# Tuning a nanobody against a DUF3599 family protein

The starting design was a 122-residue nanobody, set against the strands and loops of a DUF3599 family protein from Bacillales, with both its CDRs and its framework making contact. All structures and binding effects here are computational estimates, untested by experiment.

Target sequence: MITLYQDCIIIYEIGRDGYGKPIKKNEQFIKCRVKEKYQLVKDKSAKEVVSQLEIIISPDVDVKVDDKVEYEGLEYTIISLKITRNTIGEVVKKVIFV

Starting nanobody: EVQLQASGGGFVQPGGSLRLSCAASGATSDAIRAGWFRQAPGKEREFVSAISLSGDDSHYYADSVKGRFTISRDNSKNTVYLQMNSLRAEDTATYYCAWRSYDAGVGGYDYWGQGTQVTVSS

Folding the sequences together gives this model.
């Protein structure tokens, strides 16, 4: 069992204007566990990039690639997600790479 | 535009307390979050705490201040507070308040106050 004792903010868009720019952003304060380590991950275009943080979050938190995360006052873009399921298919862990 | 005024700094001995205030004026309806940052001489500015300016007062702290500092807000006065307890020499810094608008770009906080000095020394 992983204890989520740290804090971060998920920042996501709730609308776009006629030019495709975000109209409004919303925020969700969540508990998390942050590991500061560099590792290779693939972005949405399948290009290998280096992530700076591995962030473990509750399965109940909805996030997607290109959402933002603020941790200790710095903003990062979510590069990829890893979802772990148990043997009956329930999501038990989500990991954000930024 | 938003104008921010930080106040409440001073000299205290270790273990003491101070309360900082950050009052906002101008077009504050676009703001979504307020934060406190600090900078000691010769060091980079570092995050201290942030609080949502919408709804539910969601907030968080840097690990170094958890359990000692409390952020709060009073939206009727457009003011954010930082209660600093159990102060240590390492808390000595100029403290800045900052606000993030809906339109802020990457990196987050687009309005900044002038700092208020906090000095913790025996």
């Amino acid at each position: 069992m992983i204890t989520l004792y740290q804090d971060c903010i998920i920042i996501y868009e709730i609308g776009r204007d006629g030019y495709g720019k975000p109209i409004k952003k919303n925020e969700q304060f969540i508990k998390c566990r942050v590991k500061e380590k560099y590792q290779l991950v693939k972005d949405k275009s399948a290009k290998e990039v280096v992530s700076q943080l591995e962030i473990i979050i509750s399965p109940d938190v909805d996030v997607k690639v290109d959402d933002k995360v603020e941790y200790e006052g710095l903003e990062y873009t979510i590069i990829s997600l890893k979802i772990t399921r148990n043997t009956i298919g329930e999501v038990v862990k989500k990991v954000i790479f930024v | 535009e938003v104008q921010l005024q930080a106040s409440g700094g001073g000299f205290v001995q270790p273990g003491g307390s101070l309360r900082l205030s950050c009052a906002a004026s101008g077009a504050t309806s676009d703001a979504i979050r307020a934060g406190w940052f600090r900078q000691a001489p010769g060091k980079e500015r570092e995050f201290v705490s942030a609080i949502s300016l919408s709804g539910d007062d969601s907030h968080y702290y840097a690990d170094s201040v958890k359990g000692r500092f409390t952020i709060s807000r009073d939206n009727s006065k457009n003011t954010v507070y930082l209660q600093m307890n159990s102060l240590r020499a390492e808390d000595t810094a100029t403290y800045y308040c900052a606000w993030r608008s809906y339109d802020a770009g990457v990196g987050g906080y687009d309005y900044w106050g002038q700092g208020t000095q906090v000095t913790v020394s025996s």

Residues are numbered sequentially along each chain, not by an antibody scheme. In CDR1, R33 lay against target I9 and formed salt bridges with target E27 and E70, while I32 leaned on E27. CDR2's S52 and S58 met target F29. Framework Y60 covered target D7, I9 and F29, and framework K66 paired with D7. In CDR3, R100 paired with target E75 and Y109 hydrogen-bonded to E70.

Each mutant carried several nanobody substitutions and was compared with the baseline, the best design up to that point.

## The F29 patch and the E75 edge

The first mutant combined R33M, S52V and S58M, and was predicted to weaken binding sharply. It had no reliable bound structure. Greasier side chains might seem suited to target F29, but methionine at 33 could not replace arginine's salt bridges to target E27 and E70, a plausible cost.

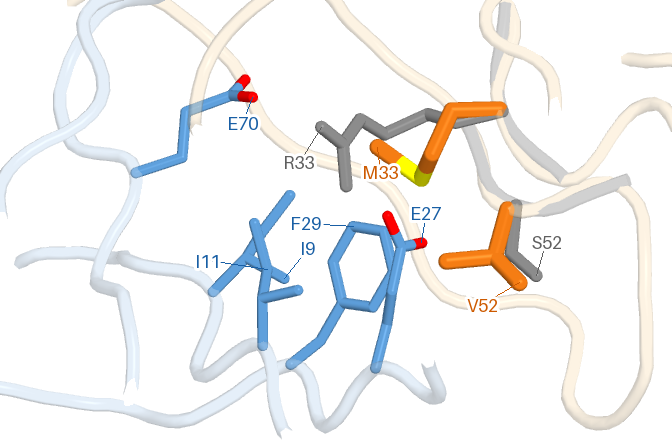
R33M and S52V overlaid on the baseline pose near target I9, E27, F29 and E70, with old side chains gray, new ones orange and target residues blue. Throughout, dashed lines are the polar contacts of just the one model drawn; the text follows the consensus of the predictions, so the two can differ.

A50E with G107Y also brought a large predicted weakening. CDR2's A50 had only grazed target F29, as CDR3's G107 had target E75, and the mutant's placement was uncertain. A charge beside an aromatic ring, or a bulky ring replacing glycine, may have been hard to accommodate.

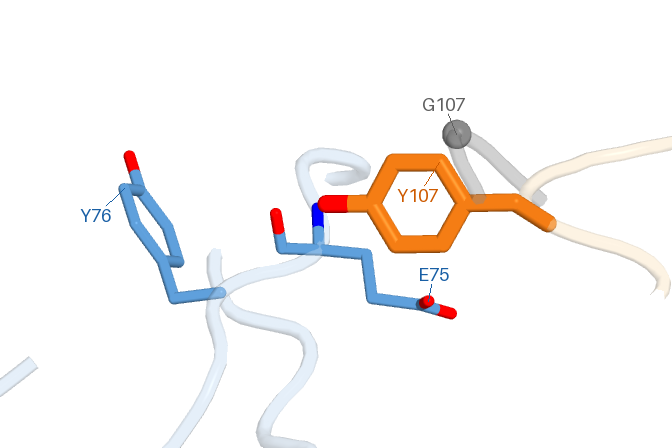
G107Y overlaid on the baseline pose beside target E75 and Y76.

Pairing S58Q with G107R was predicted to strengthen binding, and this became the baseline. Q58 kept the contact with target F29, while R107 sat near the like-charged target K68, hardly an obvious benefit. The gains appeared elsewhere in CDR3: R100 added a salt bridge to target E27, and A104 settled against target I23 with a hydrogen bond between their backbones. The loop may have seated better, though neither substitution could be credited alone.

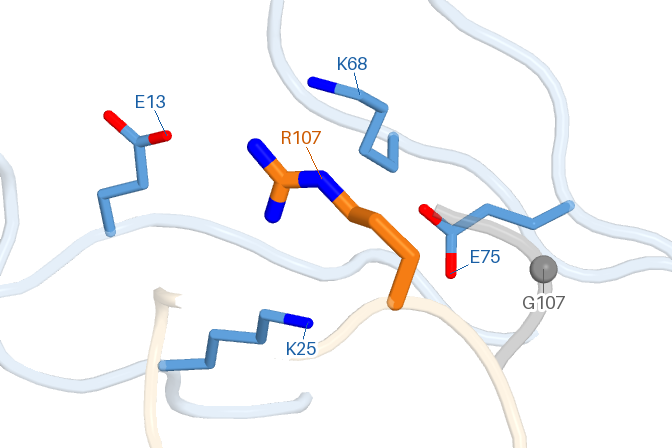
G107R near target E13, K25, K68 and E75, with the old binder overlaid on the new pose.

With S52W, R107K and Y109I, predicted binding became much weaker and no convincing complex emerged. Lysine preserved the charge at 107, but isoleucine lacked the hydroxyl through which Y109 had bonded to target E70. Tryptophan may also have crowded the spot where S52 met target F29.

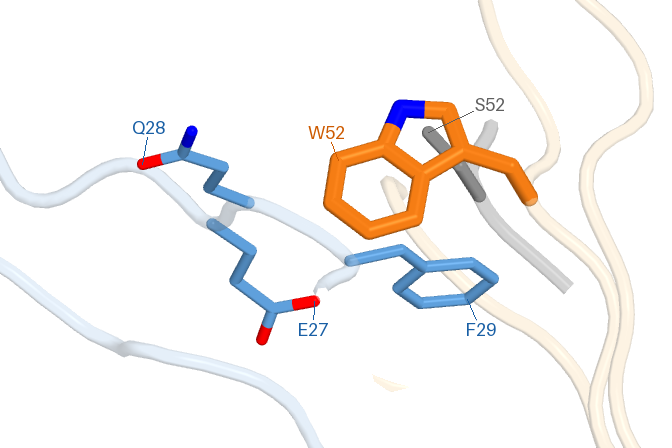
S52W beside target E27, Q28 and F29.

S29D, Q58Y and V106T together were predicted to weaken binding greatly. CDR1's S29 had made no lasting contact, Q58 had rested on target F29, and V106 had bonded to target K25 through its backbone, which threonine could in principle also do. Without a dependable pose, the cause stayed unclear.

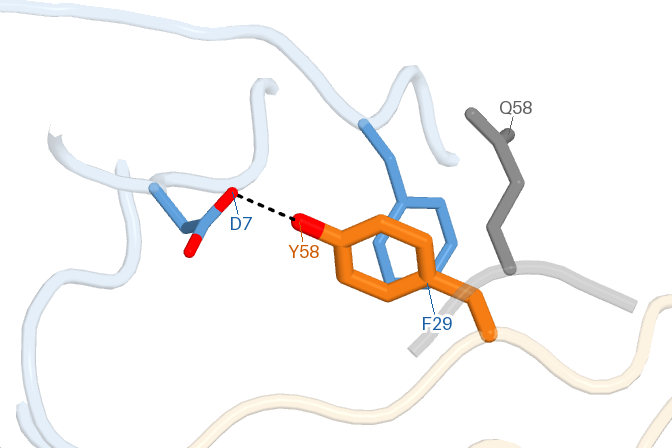
Q58Y near target D7 and F29.

## CDR1 and the strand from K24 to E27

The combination of R33K, S52D and D103E was predicted to weaken binding severely, and left the docking unresolved. Lysine kept the charge at 33 but lacked arginine's broad guanidinium group, which can span neighboring carboxylates such as target E27 and E70. S52D put a negative charge where serine had met target F29, while D103E lengthened a residue that had only brushed target I23 and K25.

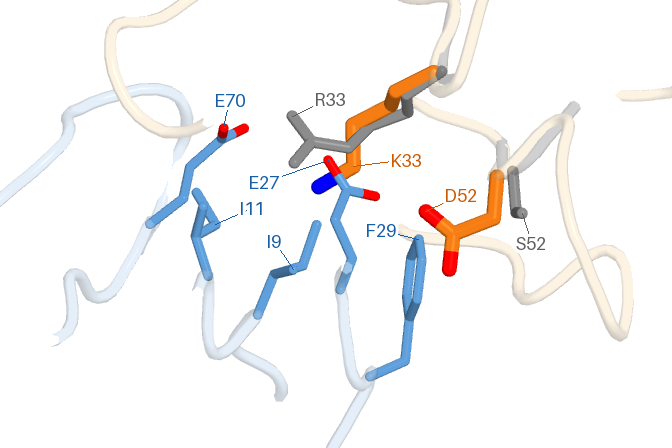
R33K and S52D overlaid on the baseline pose near target I9, E27, F29 and E70.

R33K returned alongside Y102E, and predicted binding again weakened steeply, with no trustworthy pose. CDR3's Y102 had laid its ring against target K24 and bonded backbone to backbone with K25. Glutamate might complement those lysines in charge, but it offered no ring for packing. The repeat cast suspicion on R33K without isolating it.

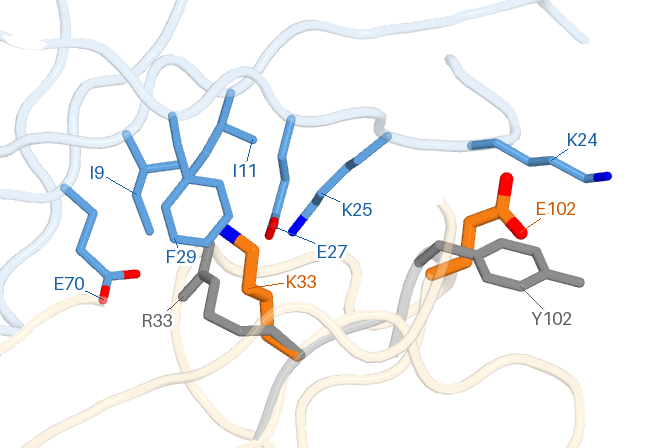
R33K and Y102E overlaid on the baseline pose near target K24, K25, E27 and E70.

For I32L plus G108A, the prediction was far weaker binding. I32 had leaned on target E27, and CDR3's G108 had skimmed E75. The mutant could not be placed reliably, and those contacts did little to explain why. Altered branching at 32 or lost glycine flexibility at 108 may have disturbed the loops.

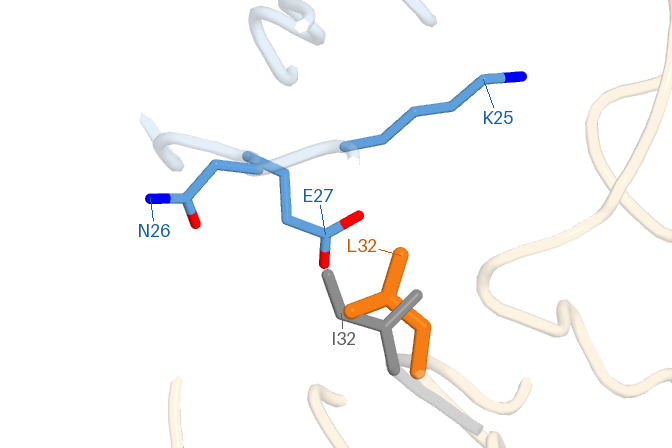
I32L beside target K25, N26 and E27.

## CDR3 along the target's P22 loop

Y102W with the reversion R107G was predicted to weaken binding. The larger ring covered target I23 as well as K24, but the backbone hydrogen bond to K25 disappeared. G107 made only glancing contact with target G73 and E75. R100 lost its salt bridge to target E27, and A104 lost its hold on P22 and its backbone bond to I23, suggesting that CDR3 had shifted.

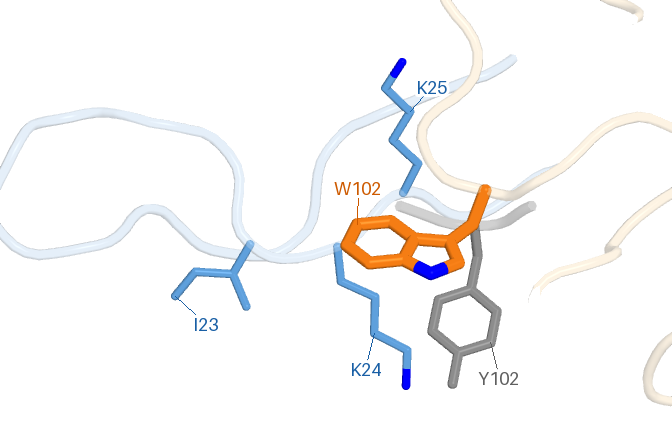
Y102W next to target I23, K24 and K25.

A mutant carrying D57P, D103Y and V106T was predicted to strengthen binding and became the baseline. Y103 rested against target K24, where aspartate had scarcely engaged the surface; an aromatic ring suits the long hydrocarbon stem of lysine. CDR2's position 57 remained without steady contact, and T106 gave up valine's backbone bond to target K25, merely grazing E75.

The framework also gained: Y60 pressed against target E70 and bonded to the E72 backbone, and Y61's backbone bonded to target D7. Together these changes apparently outweighed losing R100's salt bridge to E75 and A104's links to P22 and I23.

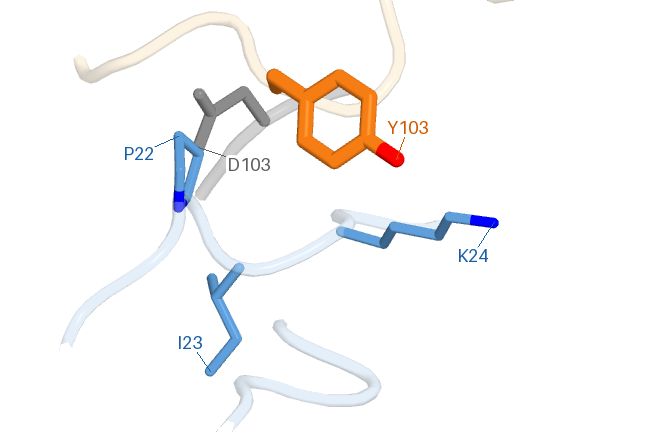
D103Y beside target P22, I23 and K24.

## Where the framework and loops meet the target

S29D, Q58S and G105T led to a large predicted weakening. Position 29 stayed clear of the target, S58 still met target F29, and CDR3's T105 lost glycine's faint contacts with K25 and E75. R100 regained target E75 and Y109 regained E70, but Y60 lost its packing against E70 and its bond to the E72 backbone, and framework D63 left target Q6. The framework contacts may have mattered more than those recovered.

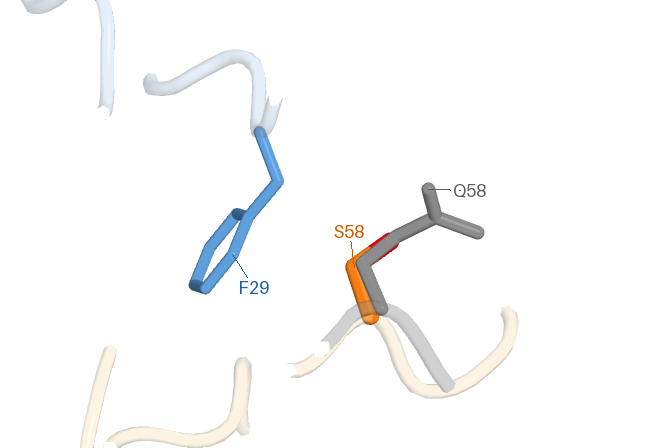
Q58S against target F29.

Binding was predicted to weaken substantially with R100Y, Y103H and T106D. Y100 reached target I11 and relieved a like-charge approach to K25, but sacrificed the salt bridge to E27. H103 no longer covered target K24, and D106 only skimmed K25 and E75. Y60 shifted toward target D7 and C8, losing its hydrogen bonds to E70 and the G73 backbone. New contacts, including Y109's bond to E70, apparently did not compensate.

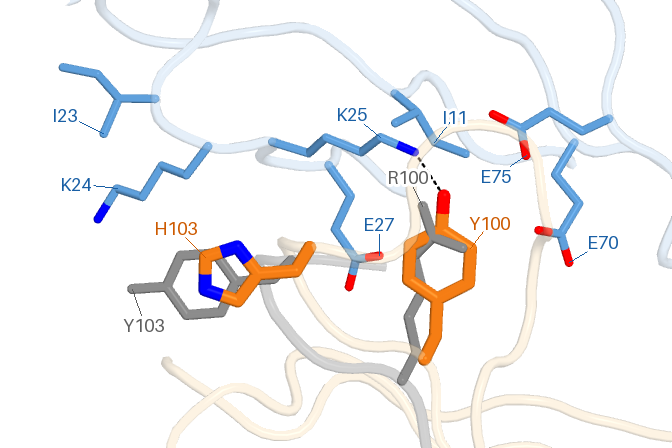
R100Y and Y103H among target I11, I23, K24, E27 and E75.

Combining S52R, G105D and R107G was predicted to strengthen binding, and all were carried into the new baseline. R52 retained the contact with target F29; arginine's long stem and flat, charged tip can suit an aromatic face. D105 only brushed target K25. R107 had by then lacked a steady partner, whereas G107 bonded to target E75 through its backbone. T106 also settled against E75, and Y103 gained a hydrogen bond to target D17. R107G had earlier appeared in a mutant with weaker predicted binding, so its effect probably depended on its neighbors.

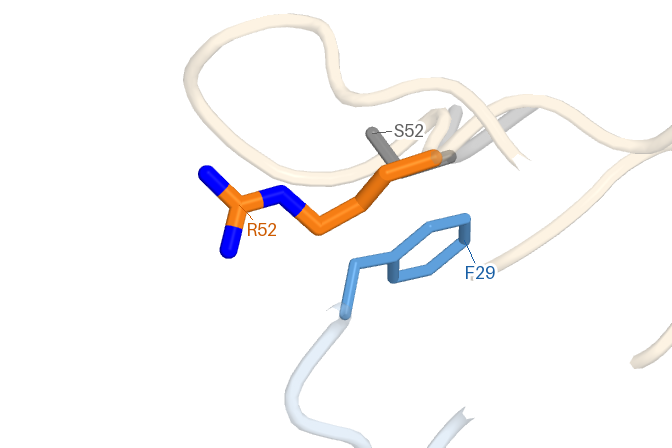
S52R against target F29.

## Position 103 and the F29 patch

I51V with Y103P was predicted to weaken binding heavily. CDR2's position 51 barely reached target F29 with either side chain. Proline, however, lost tyrosine's hydrogen bond to target D17 and its packing against P22 and K24. The neighboring Y102 lost its backbone bond to target K25, consistent with proline distorting the loop. Farther away, Y60's hydrogen bond to E70 and D63's packing against E72 also vanished.

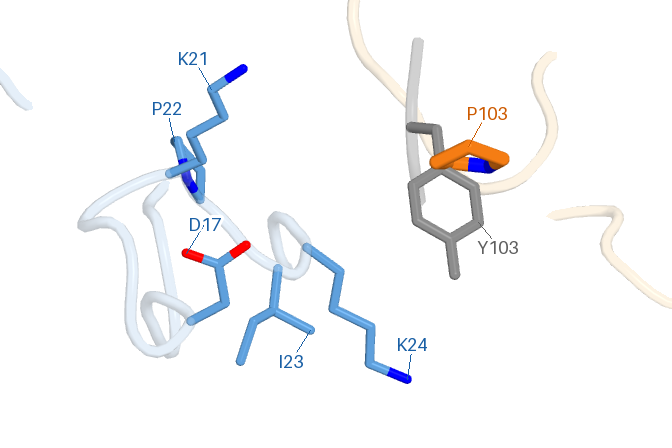
Y103P near target D17, P22 and K24.

Much weaker binding was also predicted for R33N, Q58V and H59S, which yielded no credible pose. R33 had been touching target I9 and F29 while pairing with E27 and E70, a job for which asparagine was probably too short and lacked the charge. The CDR2 substitutions also altered Q58's surface against F29 and H59's light contact with target D7 and F29.

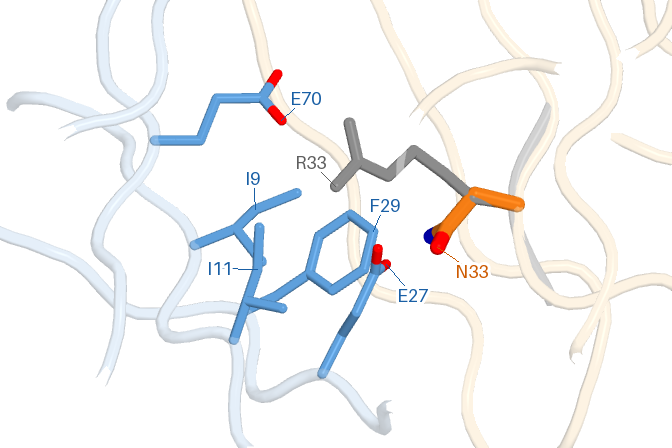
R33N overlaid on the baseline pose near target I9, E27, F29 and E70.

Y103L, D105W and G107S left predicted binding essentially unchanged, so the baseline stayed. L103 exchanged tyrosine's contacts for a backbone bond to target K25, while W105 grazed P22 and I23. S107 lacked glycine's bond to target E75, T106 left E75 too, and R100 came near the like-charged K25. A104, though, recovered its packing against P22 and its backbone bond to I23. CDR3 seemed to have found a comparable alternative grip.

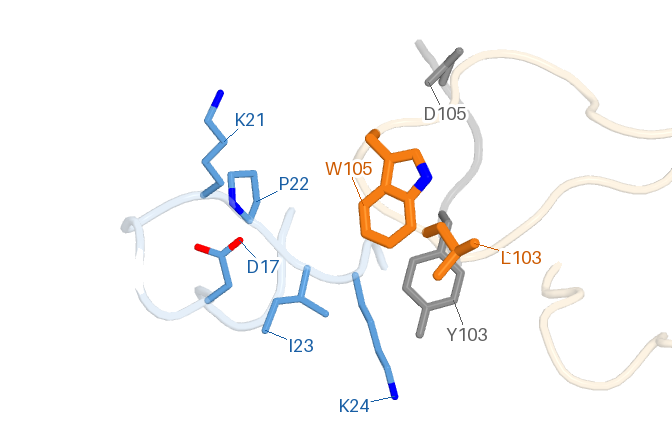
Y103L and D105W near target D17, P22, I23 and K24.

The set R52P, Y102W and Y103D was predicted to weaken binding. P52 still met target F29. As before, W102 spread across target I23 and K24 without the backbone bond to K25. D103 made no stable contact despite the nearby lysines, suggesting that opposite charge alone could not replace tyrosine's fit.

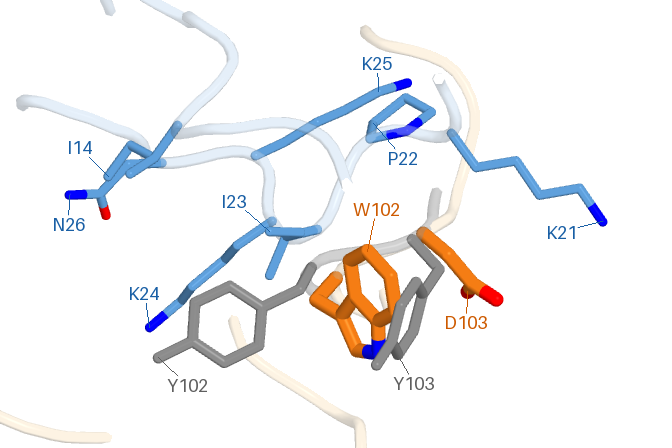
Y102W and Y103D near target P22, I23, K24 and K25.

I32V, R33E and Y103L produced a large predicted weakening and no well-defined complex. Valine shortened the side chain that had leaned on target E27, and leucine removed the hydroxyl that had reached D17. Since Y103L had been tolerated in another combination, the likelier problem was R33E, which put a negative charge where target E27 and E70 had paired with a positive one.

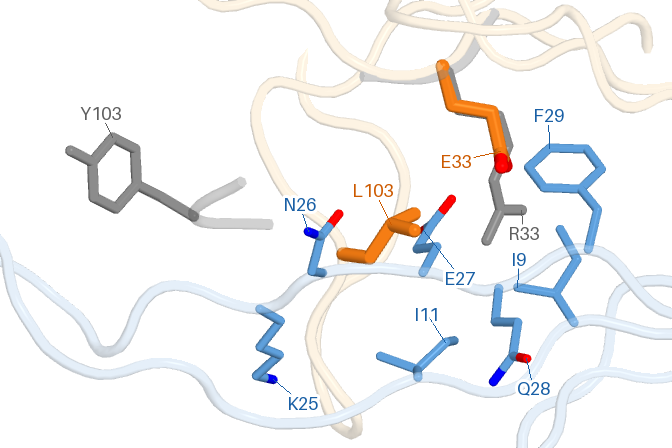
R33E and Y103L overlaid on the baseline pose near target I9, K25, E27 and F29.

## What this target wants from a binder

The best design overall carried S52R, D57P, S58Q, D103Y, G105D and V106T, with position 107 back at glycine. It was predicted to bind far more strongly than the start, although its modeled interface was only moderately confident.

Final nanobody: EVQLQASGGGFVQPGGSLRLSCAASGATSDAIRAGWFRQAPGKEREFVSAIRLSGDPQHYYADSVKGRFTISRDNSKNTVYLQMNSLRAEDTATYYCAWRSYYADTGGYDYWGQGTQVTVSS

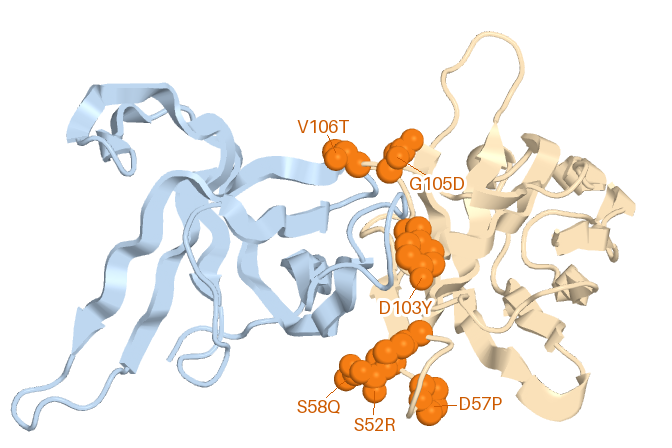
The whole final complex, with the target pale blue, the nanobody pale orange and side chains that differ from the start as orange spheres.

The predictions favored arginine at nanobody position 33, covering target I9 and F29 and pairing with E27 and E70. Every mutant that replaced it, even with lysine, had much weaker predicted binding, though all carried other substitutions. They also favored R100 for target E27 and E75, and the long polar side chains of R52 and Q58 against F29.

The framework carried much of the modeled interface. Y60 supplied a ring for packing and hydrogen bonds to target E70 and the E72 and G73 backbone. F47 rested against that same loop, D63 bonded to target Q6 and Y71, and K66 paired with D7.

In CDR3, the predictions favored tyrosine at 102, with its backbone bonded to target K25, and at 103, reaching D17, P22 and K24, although leucine at 103 was tolerated in one context. Small residues, T106 and G107, suited the E75 edge in the final arrangement. The predictions argued against removing or reversing the charge at 33, tryptophan at 102, proline at 103, and trading the established hydrogen bonds for extra hydrophobic contact.